# Fitting a nanobody to a bacterial HEPN protein

A phenylalanine ring stands out on one helix of our target, a bacterial HEPN domain-containing protein. The site around it combines helices and a short loop, mixing a few nonpolar side chains with many charged ones, mostly acidic.

The target sequence: MNEEAVSIWIRRAENDLKIGKDELGTEDPATDAVCFHMQQCVEKYLKAFLVFHGKEFPHSHDIALLVSLCPNIDPEFARLTEWGVDALTDYSVEEAKRAVELAEEVRGFVRKKLAQGGFALP

The starting binder, a 117-residue nanobody: DVQLVESGGGVVQPGGSLRLSCVASGYTGRIDWSGWYRQAPGKEREKVAHIFIDGGTVYADSAKGRFTISRDESKNTVYLQMNSLRPEDTAAYYCRAHLEGYSGSYWGQGTLVTVSS

A model of the two together, with the target as the first chain:
Amino acid sequence: MNEEAVSIWIRRAENDLKIGKDELGTEDPATDAVCFHMQQCVEKYLKAFLVFHGKEFPHSHDIALLVSLCPNIDPEFARLTEWGVDALTDYSVEEAKRAVELAEEVRGFVRKKLAQGGFALP
Amino acid sequence: DVQLVESGGGVVQPGGSLRLSCVASGYTGRIDWSGWYRQAPGKEREKVAHIFIDGGTVYADSAKGRFTISRDESKNTVYLQMNSLRPEDTAAYYCRAHLEGYSGSYWGQGTLVTVSS
């Protein structure tokens, strides 16, 4: 069981989530930074899921590729494509808000799946 | 005390180059993202470039092809190489960074760049 590695990915993902949410709440948010960190949060949660199931993944920042690997383990992950996880943009407050909402949905989804698989969430 | 300290500003002729530096003084952790902004007299402050922790960059249209943002992680320093400078690049240039462990982003005091026509 790679519980330590899973915890490290989750901790890193949570840090990205905090960075983006904190920045979005400022008076003059750097919306490209918000979107970047929300994309990083999603990527790291997908990696945590893959690591939990003992799967290798590429040294790529391609979320679409990571999303393509997860349904082989749990078919419900096909829903992430429908959510538009791989189409985040970084130029407006509305797009930054959507990126935060999407990252939180992926977070909740992956955390639920990890818990169902017996992982003790931090 | 944590501060961002800019340097490298000055007076240069059109077509010239300058390299700006920004050091996160009093800080030993990781910079989550950083960048450069500028404000010309009578205008709103605008983004020039951002650099993210993975090395990815974003540039304003006015900077693309002429300016390059980079960083030296070992020195907690962010750079802006400005080439082919024009009079409209005349502004106060500010460093901005989000420091791991802190809320929000920090701003430097600014360094002046003057491009004389």

All structures and outcomes here are computed predictions, not laboratory measurements. Residues are numbered sequentially along each chain, without an antibody numbering scheme. Each variant is made from the best design so far, called the template, and the nanobody's binding loops are called CDR1, CDR2 and CDR3.

## Threonine in place of Val58

The binder's Val58, in CDR2, only grazes the target's Asp32. With threonine here, the predicted hold on the target is firmer, and this variant becomes the template.

Thr58 hydrogen-bonds to that aspartate and rests against the target's Tyr91. Threonine is shaped like valine but has a hydroxyl in place of a methyl, which probably suits the neighboring carboxylate.

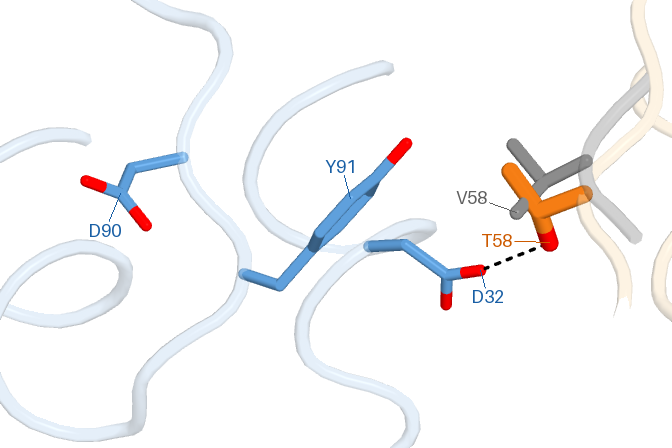
Threonine (orange) in place of Val58 (gray), with the target's Asp32, Asp90 and Tyr91 (blue). Only one of the repeated predictions is pictured each time, with dashes for its possible hydrogen bonds; the description keeps to bonds found in a majority of the models.

## Tyrosine in place of Arg96

In CDR3, Arg96 forms a salt bridge with the target's Glu23 and a hydrogen bond to the backbone of its Asp28. The model suggests that tyrosine here greatly hinders recognition.

The binder can no longer be placed reliably. Tyrosine has no positive charge, so the missing salt bridge is a likely cause.

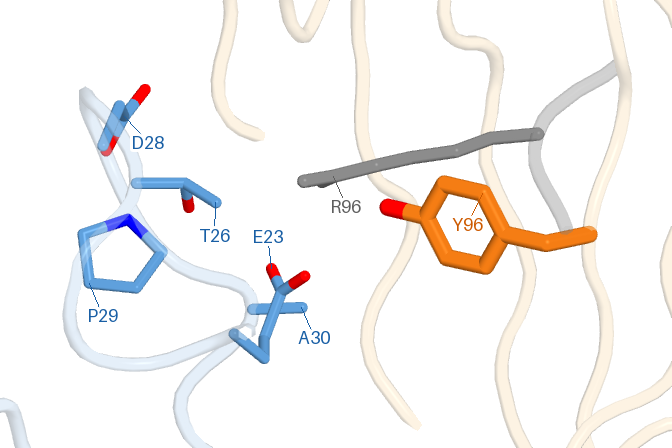
Tyrosine in place of Arg96, with the target's Glu23, Thr26, Asp28, Pro29 and Ala30.

## Methionine in place of Ile53, alanine in place of Thr58

These mutations share CDR2, where Ile53 leans on the target's Phe36 and Thr58 engages the target's Asp32 and Tyr91. As a result of the pair, much predicted affinity is lost.

Met53 hardly reaches Phe36, and Ala58 only brushes the aspartate. The binder's His50 also loses contact with the target's Ala30, and the binder's Ser103 loses its hydrogen bond to the target's Lys18. This variant alone cannot divide the blame.

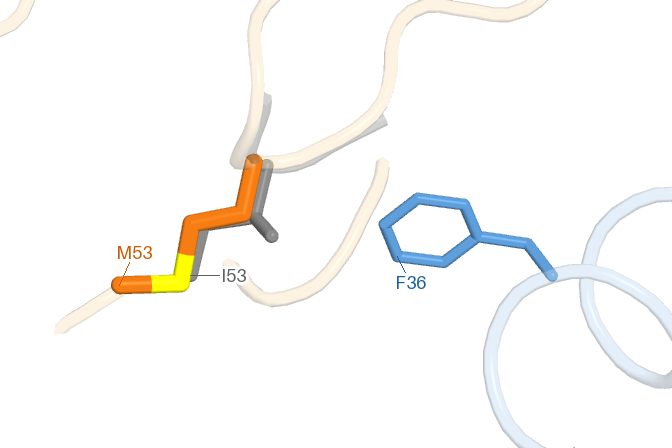
Methionine in place of Ile53, with the target's Phe36.

## Alanine in place of Thr58

Here alanine alone replaces the threonine that bonds to the target's Asp32 and touches its Tyr91. The mutation is predicted to hurt binding, though less than the pair does.

Ala58 makes only glancing contact with the aspartate, supporting the idea that threonine's hydroxyl is useful.

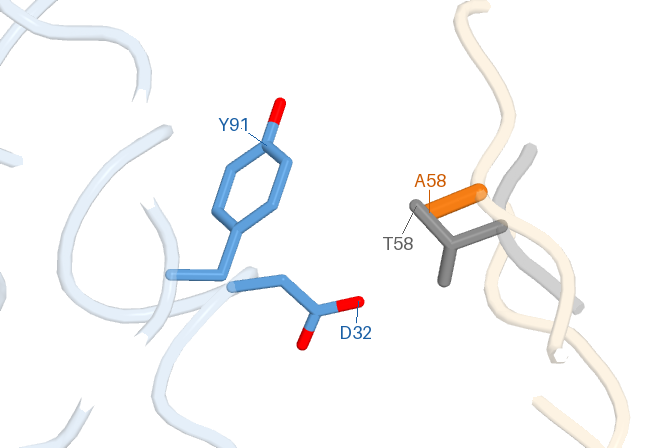
Alanine in place of Thr58, with the target's Asp32 and Tyr91.

## Leucine in place of Phe52

The ring of Phe52, in CDR2, lies against the target's Asp32, Ala33 and Phe36. Modelled with the target, the leucine variant appears to be a much weaker binder.

No dependable arrangement emerges. Leucine is still hydrophobic, so this stretch of helix may call for the size and flat face of an aromatic ring.

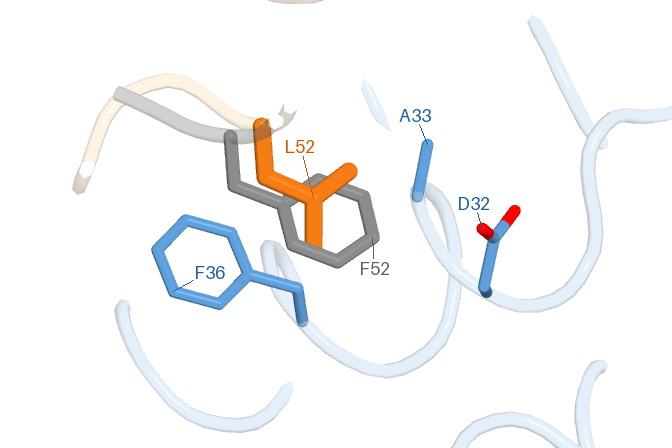
Leucine in place of Phe52, with the target's Asp32, Ala33 and Phe36.

## Aspartate in place of Ser103

Ser103, in CDR3, hydrogen-bonds to the target's Lys18. In the prediction, aspartate here seems to hurt binding.

Instead of pairing with the lysine, Asp103 finds no steady partner, and the binder shifts. Its own Asp32 moves from the target's Ile19 to Phe36, while its Trp33 leaves the target's Glu23 and Ala30 for Phe36 and His37. Extra negative charge may be unwelcome near this acidic site, though the contacts do not establish that.

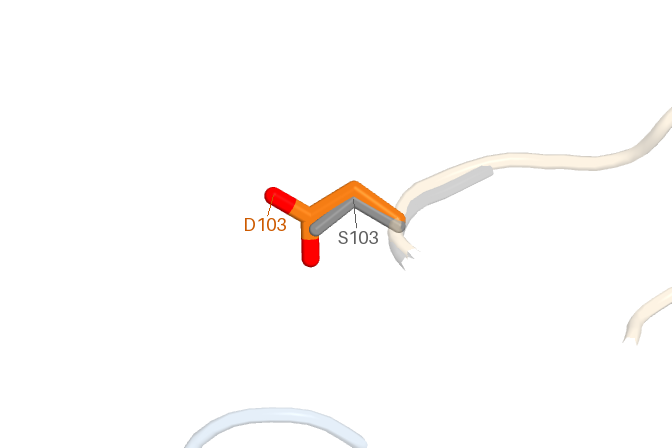
Aspartate in place of Ser103, with the old binder laid onto the new pose and no target residue near enough to draw.

## Glycine in place of Thr58

This mutation removes the CDR2 side chain that meets the target's Asp32 and Tyr91. Judged against the template, the variant's predicted hold is far looser.

The model cannot settle on a placement. Glycine lacks the hydroxyl, as alanine does, and its added flexibility may also unsettle the backbone.

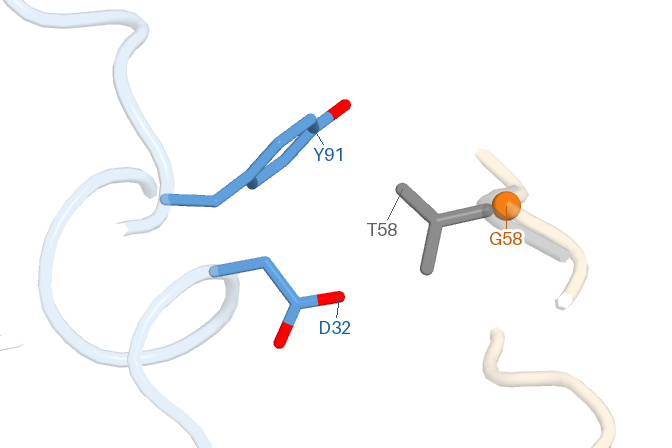
Glycine in place of Thr58, laid onto the earlier design's pose, with the target's Asp32 and Tyr91.

## Glycine in place of Arg96

Arg96 links CDR3 to the target's Glu23 and the backbone of its Asp28. The model suggests that glycine here severely hinders recognition.

The binder's position becomes uncertain. Since a bulky ring and an absent side chain both fare badly, arginine's charge and hydrogen bonding probably matter more than simply filling space.

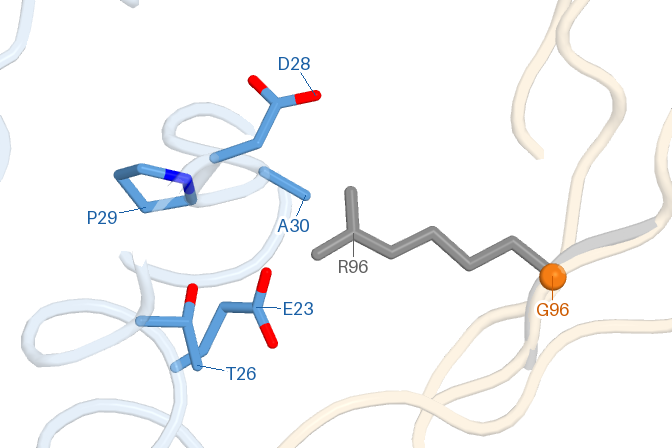
Glycine in place of Arg96, laid onto the earlier design's pose, with target residues including Glu23 and Asp28.

## Valine in place of Trp33

Trp33, in CDR1, spreads across the target's Glu23, Ala30 and Ala33. With valine there, a large amount of computed affinity is lost.

The binder shifts, putting Val33 against the target's Phe36 and the binder's Asp32 near the like charge of the target's Asp16. The binder's Phe52 also slips off the target's Ala33. Valine is probably too small to span the surface that tryptophan covers.

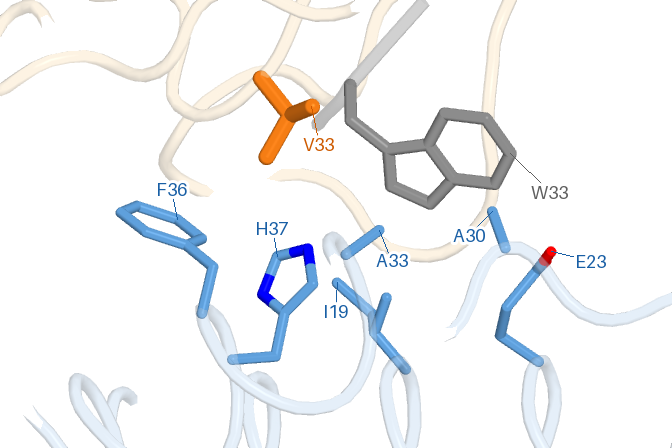
Valine in place of Trp33, with target residues including Glu23, Ala30, Ala33 and Phe36.

## Methionine in place of Ile53

This time methionine is the only mutation, replacing the CDR2 isoleucine that leans on the target's Phe36. It is predicted to be roughly neutral for binding, and the template stays.

Met53 just skims the ring, so close contact here looks dispensable. Yet the same mutation deepens the predicted loss when paired with Ala58, a reminder that effects need not add up.

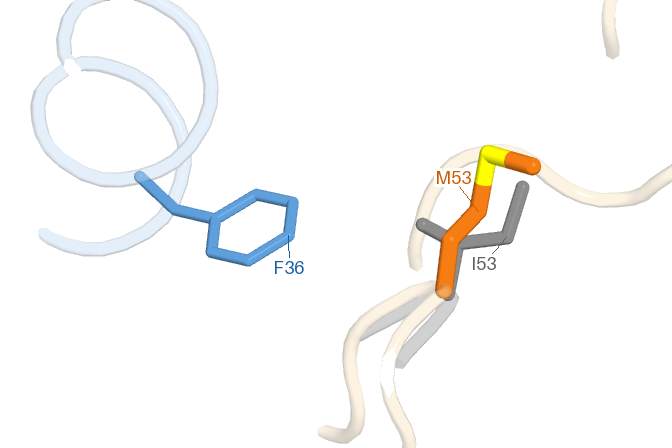
Methionine in place of Ile53, beside the target's Phe36.

## Histidine in place of Arg96

Histidine replaces the CDR3 arginine that ties into the target's Glu23 and Asp28. In the modelled complex, this variant looks like a far weaker binder.

No trustworthy placement is found. Histidine can form hydrogen bonds, but it is shorter and mostly uncharged at neutral pH, so it probably cannot reproduce arginine's salt bridge.

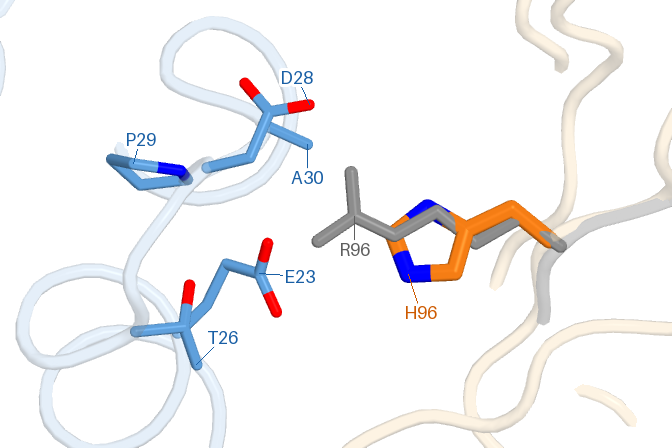
Histidine in place of Arg96, laid onto the earlier design's pose, with target residues including Glu23 and Asp28.

## Tryptophan in place of the binder's Asp32

The binder's own Asp32, in CDR1, sits against the target's Ile19. In the prediction, tryptophan here seems to help binding. This variant becomes the template, carrying Thr58 along.

Trp32 keeps the contact with Ile19, and a broad, mostly nonpolar ring plausibly suits isoleucine better than a carboxylate does. The binder's His50 loses touch with the target's Ala30, and the binder's Ser103 gives up its bond to the target's Lys18, so those contacts appear expendable.

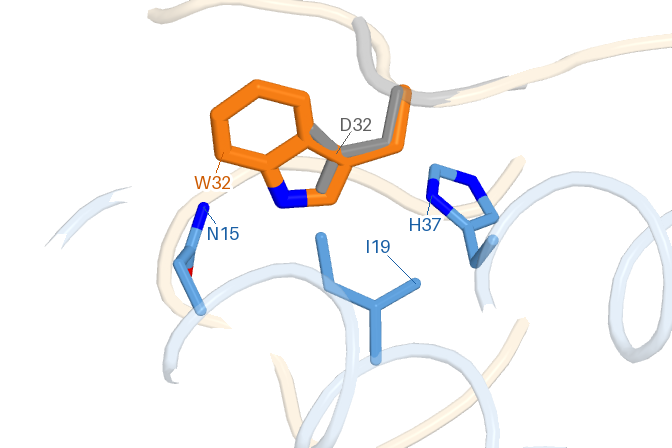
Tryptophan in place of the binder's Asp32, with the target's Asn15, Ile19 and His37.

## Tyrosine in place of His50

His50, in CDR2, rests on the target's Asp32 and hydrogen-bonds to it. Compared with the template, the tyrosine variant has a far looser predicted hold.

The model offers no reliable complex. Tyrosine can also donate a hydrogen bond, but it may be too long for the space beside that aspartate.

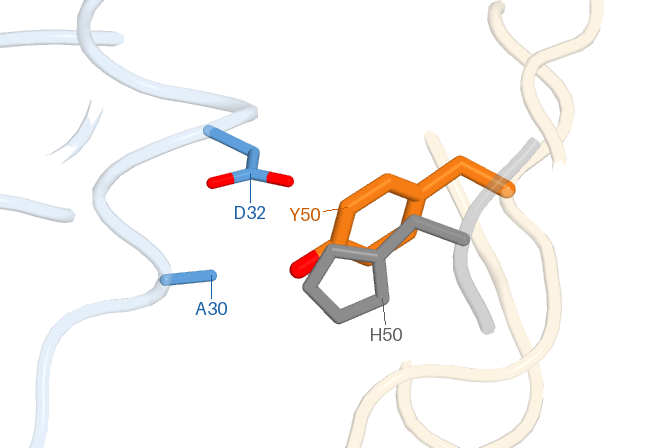
Tyrosine in place of His50, with the target's Ala30 and Asp32.

## Tyrosine in place of Asp54

Asp54, in CDR2, lies against the target's Phe36. The model suggests that tyrosine here hinders recognition.

Tyr54 settles against the target's Gln40 and His61 instead. The larger side chain may not fit where aspartate does, but the contacts give no clear explanation.

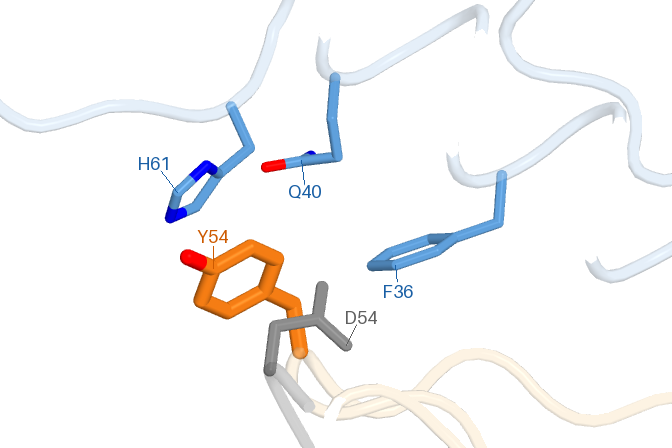
Tyrosine in place of Asp54, with the target's Phe36, Gln40 and His61.

## Proline in place of Ile53, valine in place of Ser105

Ile53, in CDR2, touches the target's Phe36, while Ser105, in CDR3, hydrogen-bonds to the target's Glu23 through both backbone and side chain. With the two mutations, predicted affinity falls steeply.

Pro53 still meets Phe36, but Val105 scarcely reaches Glu23. The lost hydrogen bonds are one plausible cause and proline's constraint on the loop is another, and this variant does not separate them.

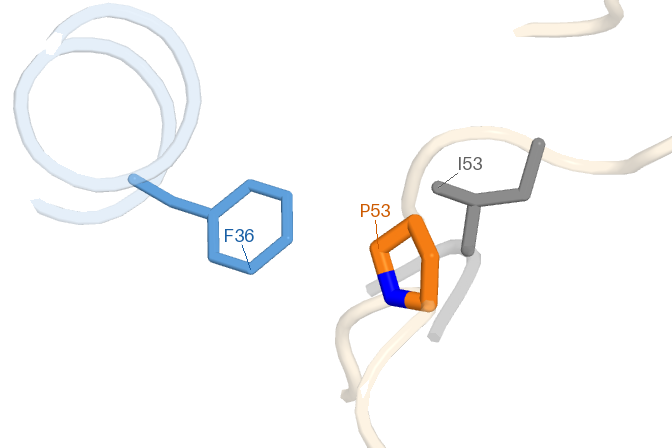
Proline in place of Ile53, with the target's Phe36.

## Tyrosine in place of Trp33, phenylalanine in place of His98

Trp33, in CDR1, covers the target's Glu23, Ala30 and Ala33, and His98, in CDR3, touches the target's Ile19. Together these mutations are predicted to hurt binding badly.

The binder finds no convincing position. Both residues remain aromatic, so a ring alone seems insufficient at one or both places.

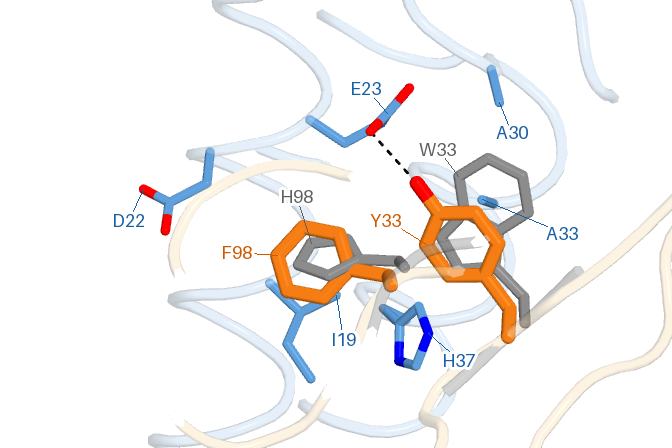
Tyrosine in place of Trp33 and phenylalanine in place of His98, with target residues including Ile19, Glu23, Ala30 and Ala33.

## Aspartate in place of His50

This mutation replaces the CDR2 histidine that hydrogen-bonds to the target's Asp32. As modelled, the variant appears to be a much weaker binder.

Its placement is unresolved, plausibly because two facing carboxylates repel. Taken with the tyrosine variant, this suggests that the position needs a compact hydrogen-bond donor.

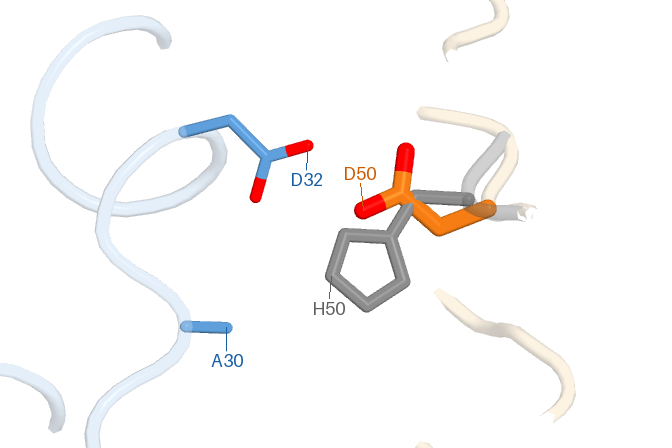
Aspartate in place of His50, laid onto the earlier design's pose, with the target's Ala30 and Asp32.

## Tyrosine in place of Asp54, arginine in place of His98

Asp54, in CDR2, contacts the target's Phe36, and His98, in CDR3, contacts the target's Ile19. In the prediction, the pair seems to help binding, and both mutations join the template.

The binder shifts. Arg98 forms salt bridges with the target's Asp22 and Glu23, while Tyr54 lies against the target's Arg12, Asp16 and Lys44 and hydrogen-bonds to its Asn15. The binder's Trp32 gains the target's Lys18 and Asp22, and Trp33 beside it gains the target's His37. In exchange, the target's Asp32 loses its packing against the binder's His50 and Phe52 and its bond to Thr58.

Tyr54 alone is predicted to weaken binding, so adding Arg98 makes the difference, probably by matching two acidic neighbors. Whether the tyrosine helps in the new pose is unknown without an arginine-only variant.

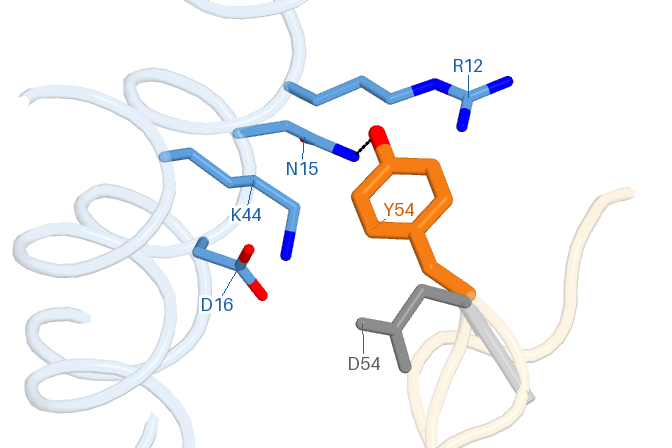
Tyrosine in place of Asp54, with the old binder laid onto the new pose and the target's Arg12, Asn15, Asp16 and Lys44.

## Phenylalanine in place of Ile53

In the current template, Ile53 of CDR2 rests on the target's Ile19. With phenylalanine there, the predicted hold is far looser.

The binder shifts again, with Phe53 on the target's Phe36. The binder's Trp32 leaves the target's Lys18 and Asp22, and Trp33 beside it comes off the target's Glu23. The larger ring may be incompatible with the template's pose.

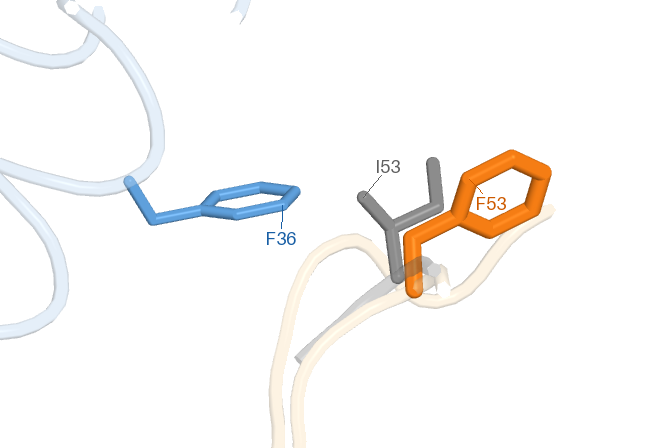
Phenylalanine in place of Ile53, with the old binder laid onto the new pose and the target's Phe36.

## What this target wants from a binder

The best design has tryptophan in place of Asp32, tyrosine in place of Asp54, threonine in place of Val58 and arginine in place of His98. It is predicted to bind far better than the starting nanobody, with a confidently modelled interface.

Its sequence: DVQLVESGGGVVQPGGSLRLSCVASGYTGRIWWSGWYRQAPGKEREKVAHIFIYGGTTYADSAKGRFTISRDESKNTVYLQMNSLRPEDTAAYYCRARLEGYSGSYWGQGTLVTVSS

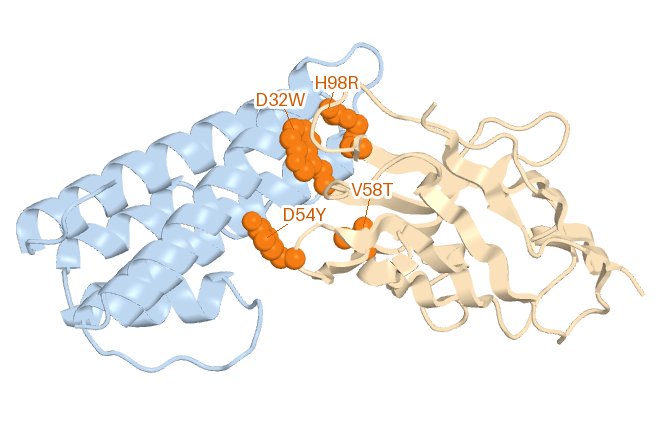
The whole final complex, with the target pale blue, the binder pale orange and the side chains that differ from the start as orange spheres.

The predictions favor long, positively charged side chains facing the target's Asp22 and Glu23: Arg96, for which no tested substitute comes close, and Arg98, tested alongside Tyr54. They also favor broad aromatic rings over the helices, with the binder's Trp32 on the target's Ile19, and the binder's Trp33 and Phe52 together covering the target's Ala30, Ala33, Phe36 and His37.

Near the target's Asp32, which also pairs with the binder's framework Lys47, the predictions prefer compact hydrogen-bond donors. The binder's His50 keeps that role in the final design, while Thr58 enters with such a bond but ends up against the target's Phe36.

They argue against shrinking the binder's Trp33, Phe52 or Thr58, putting aspartate at 50 or 103, and placing a larger ring at 50 or 53. Because a mutation's predicted effect can depend on its companions and on the pose, combinations deserve their own evaluation.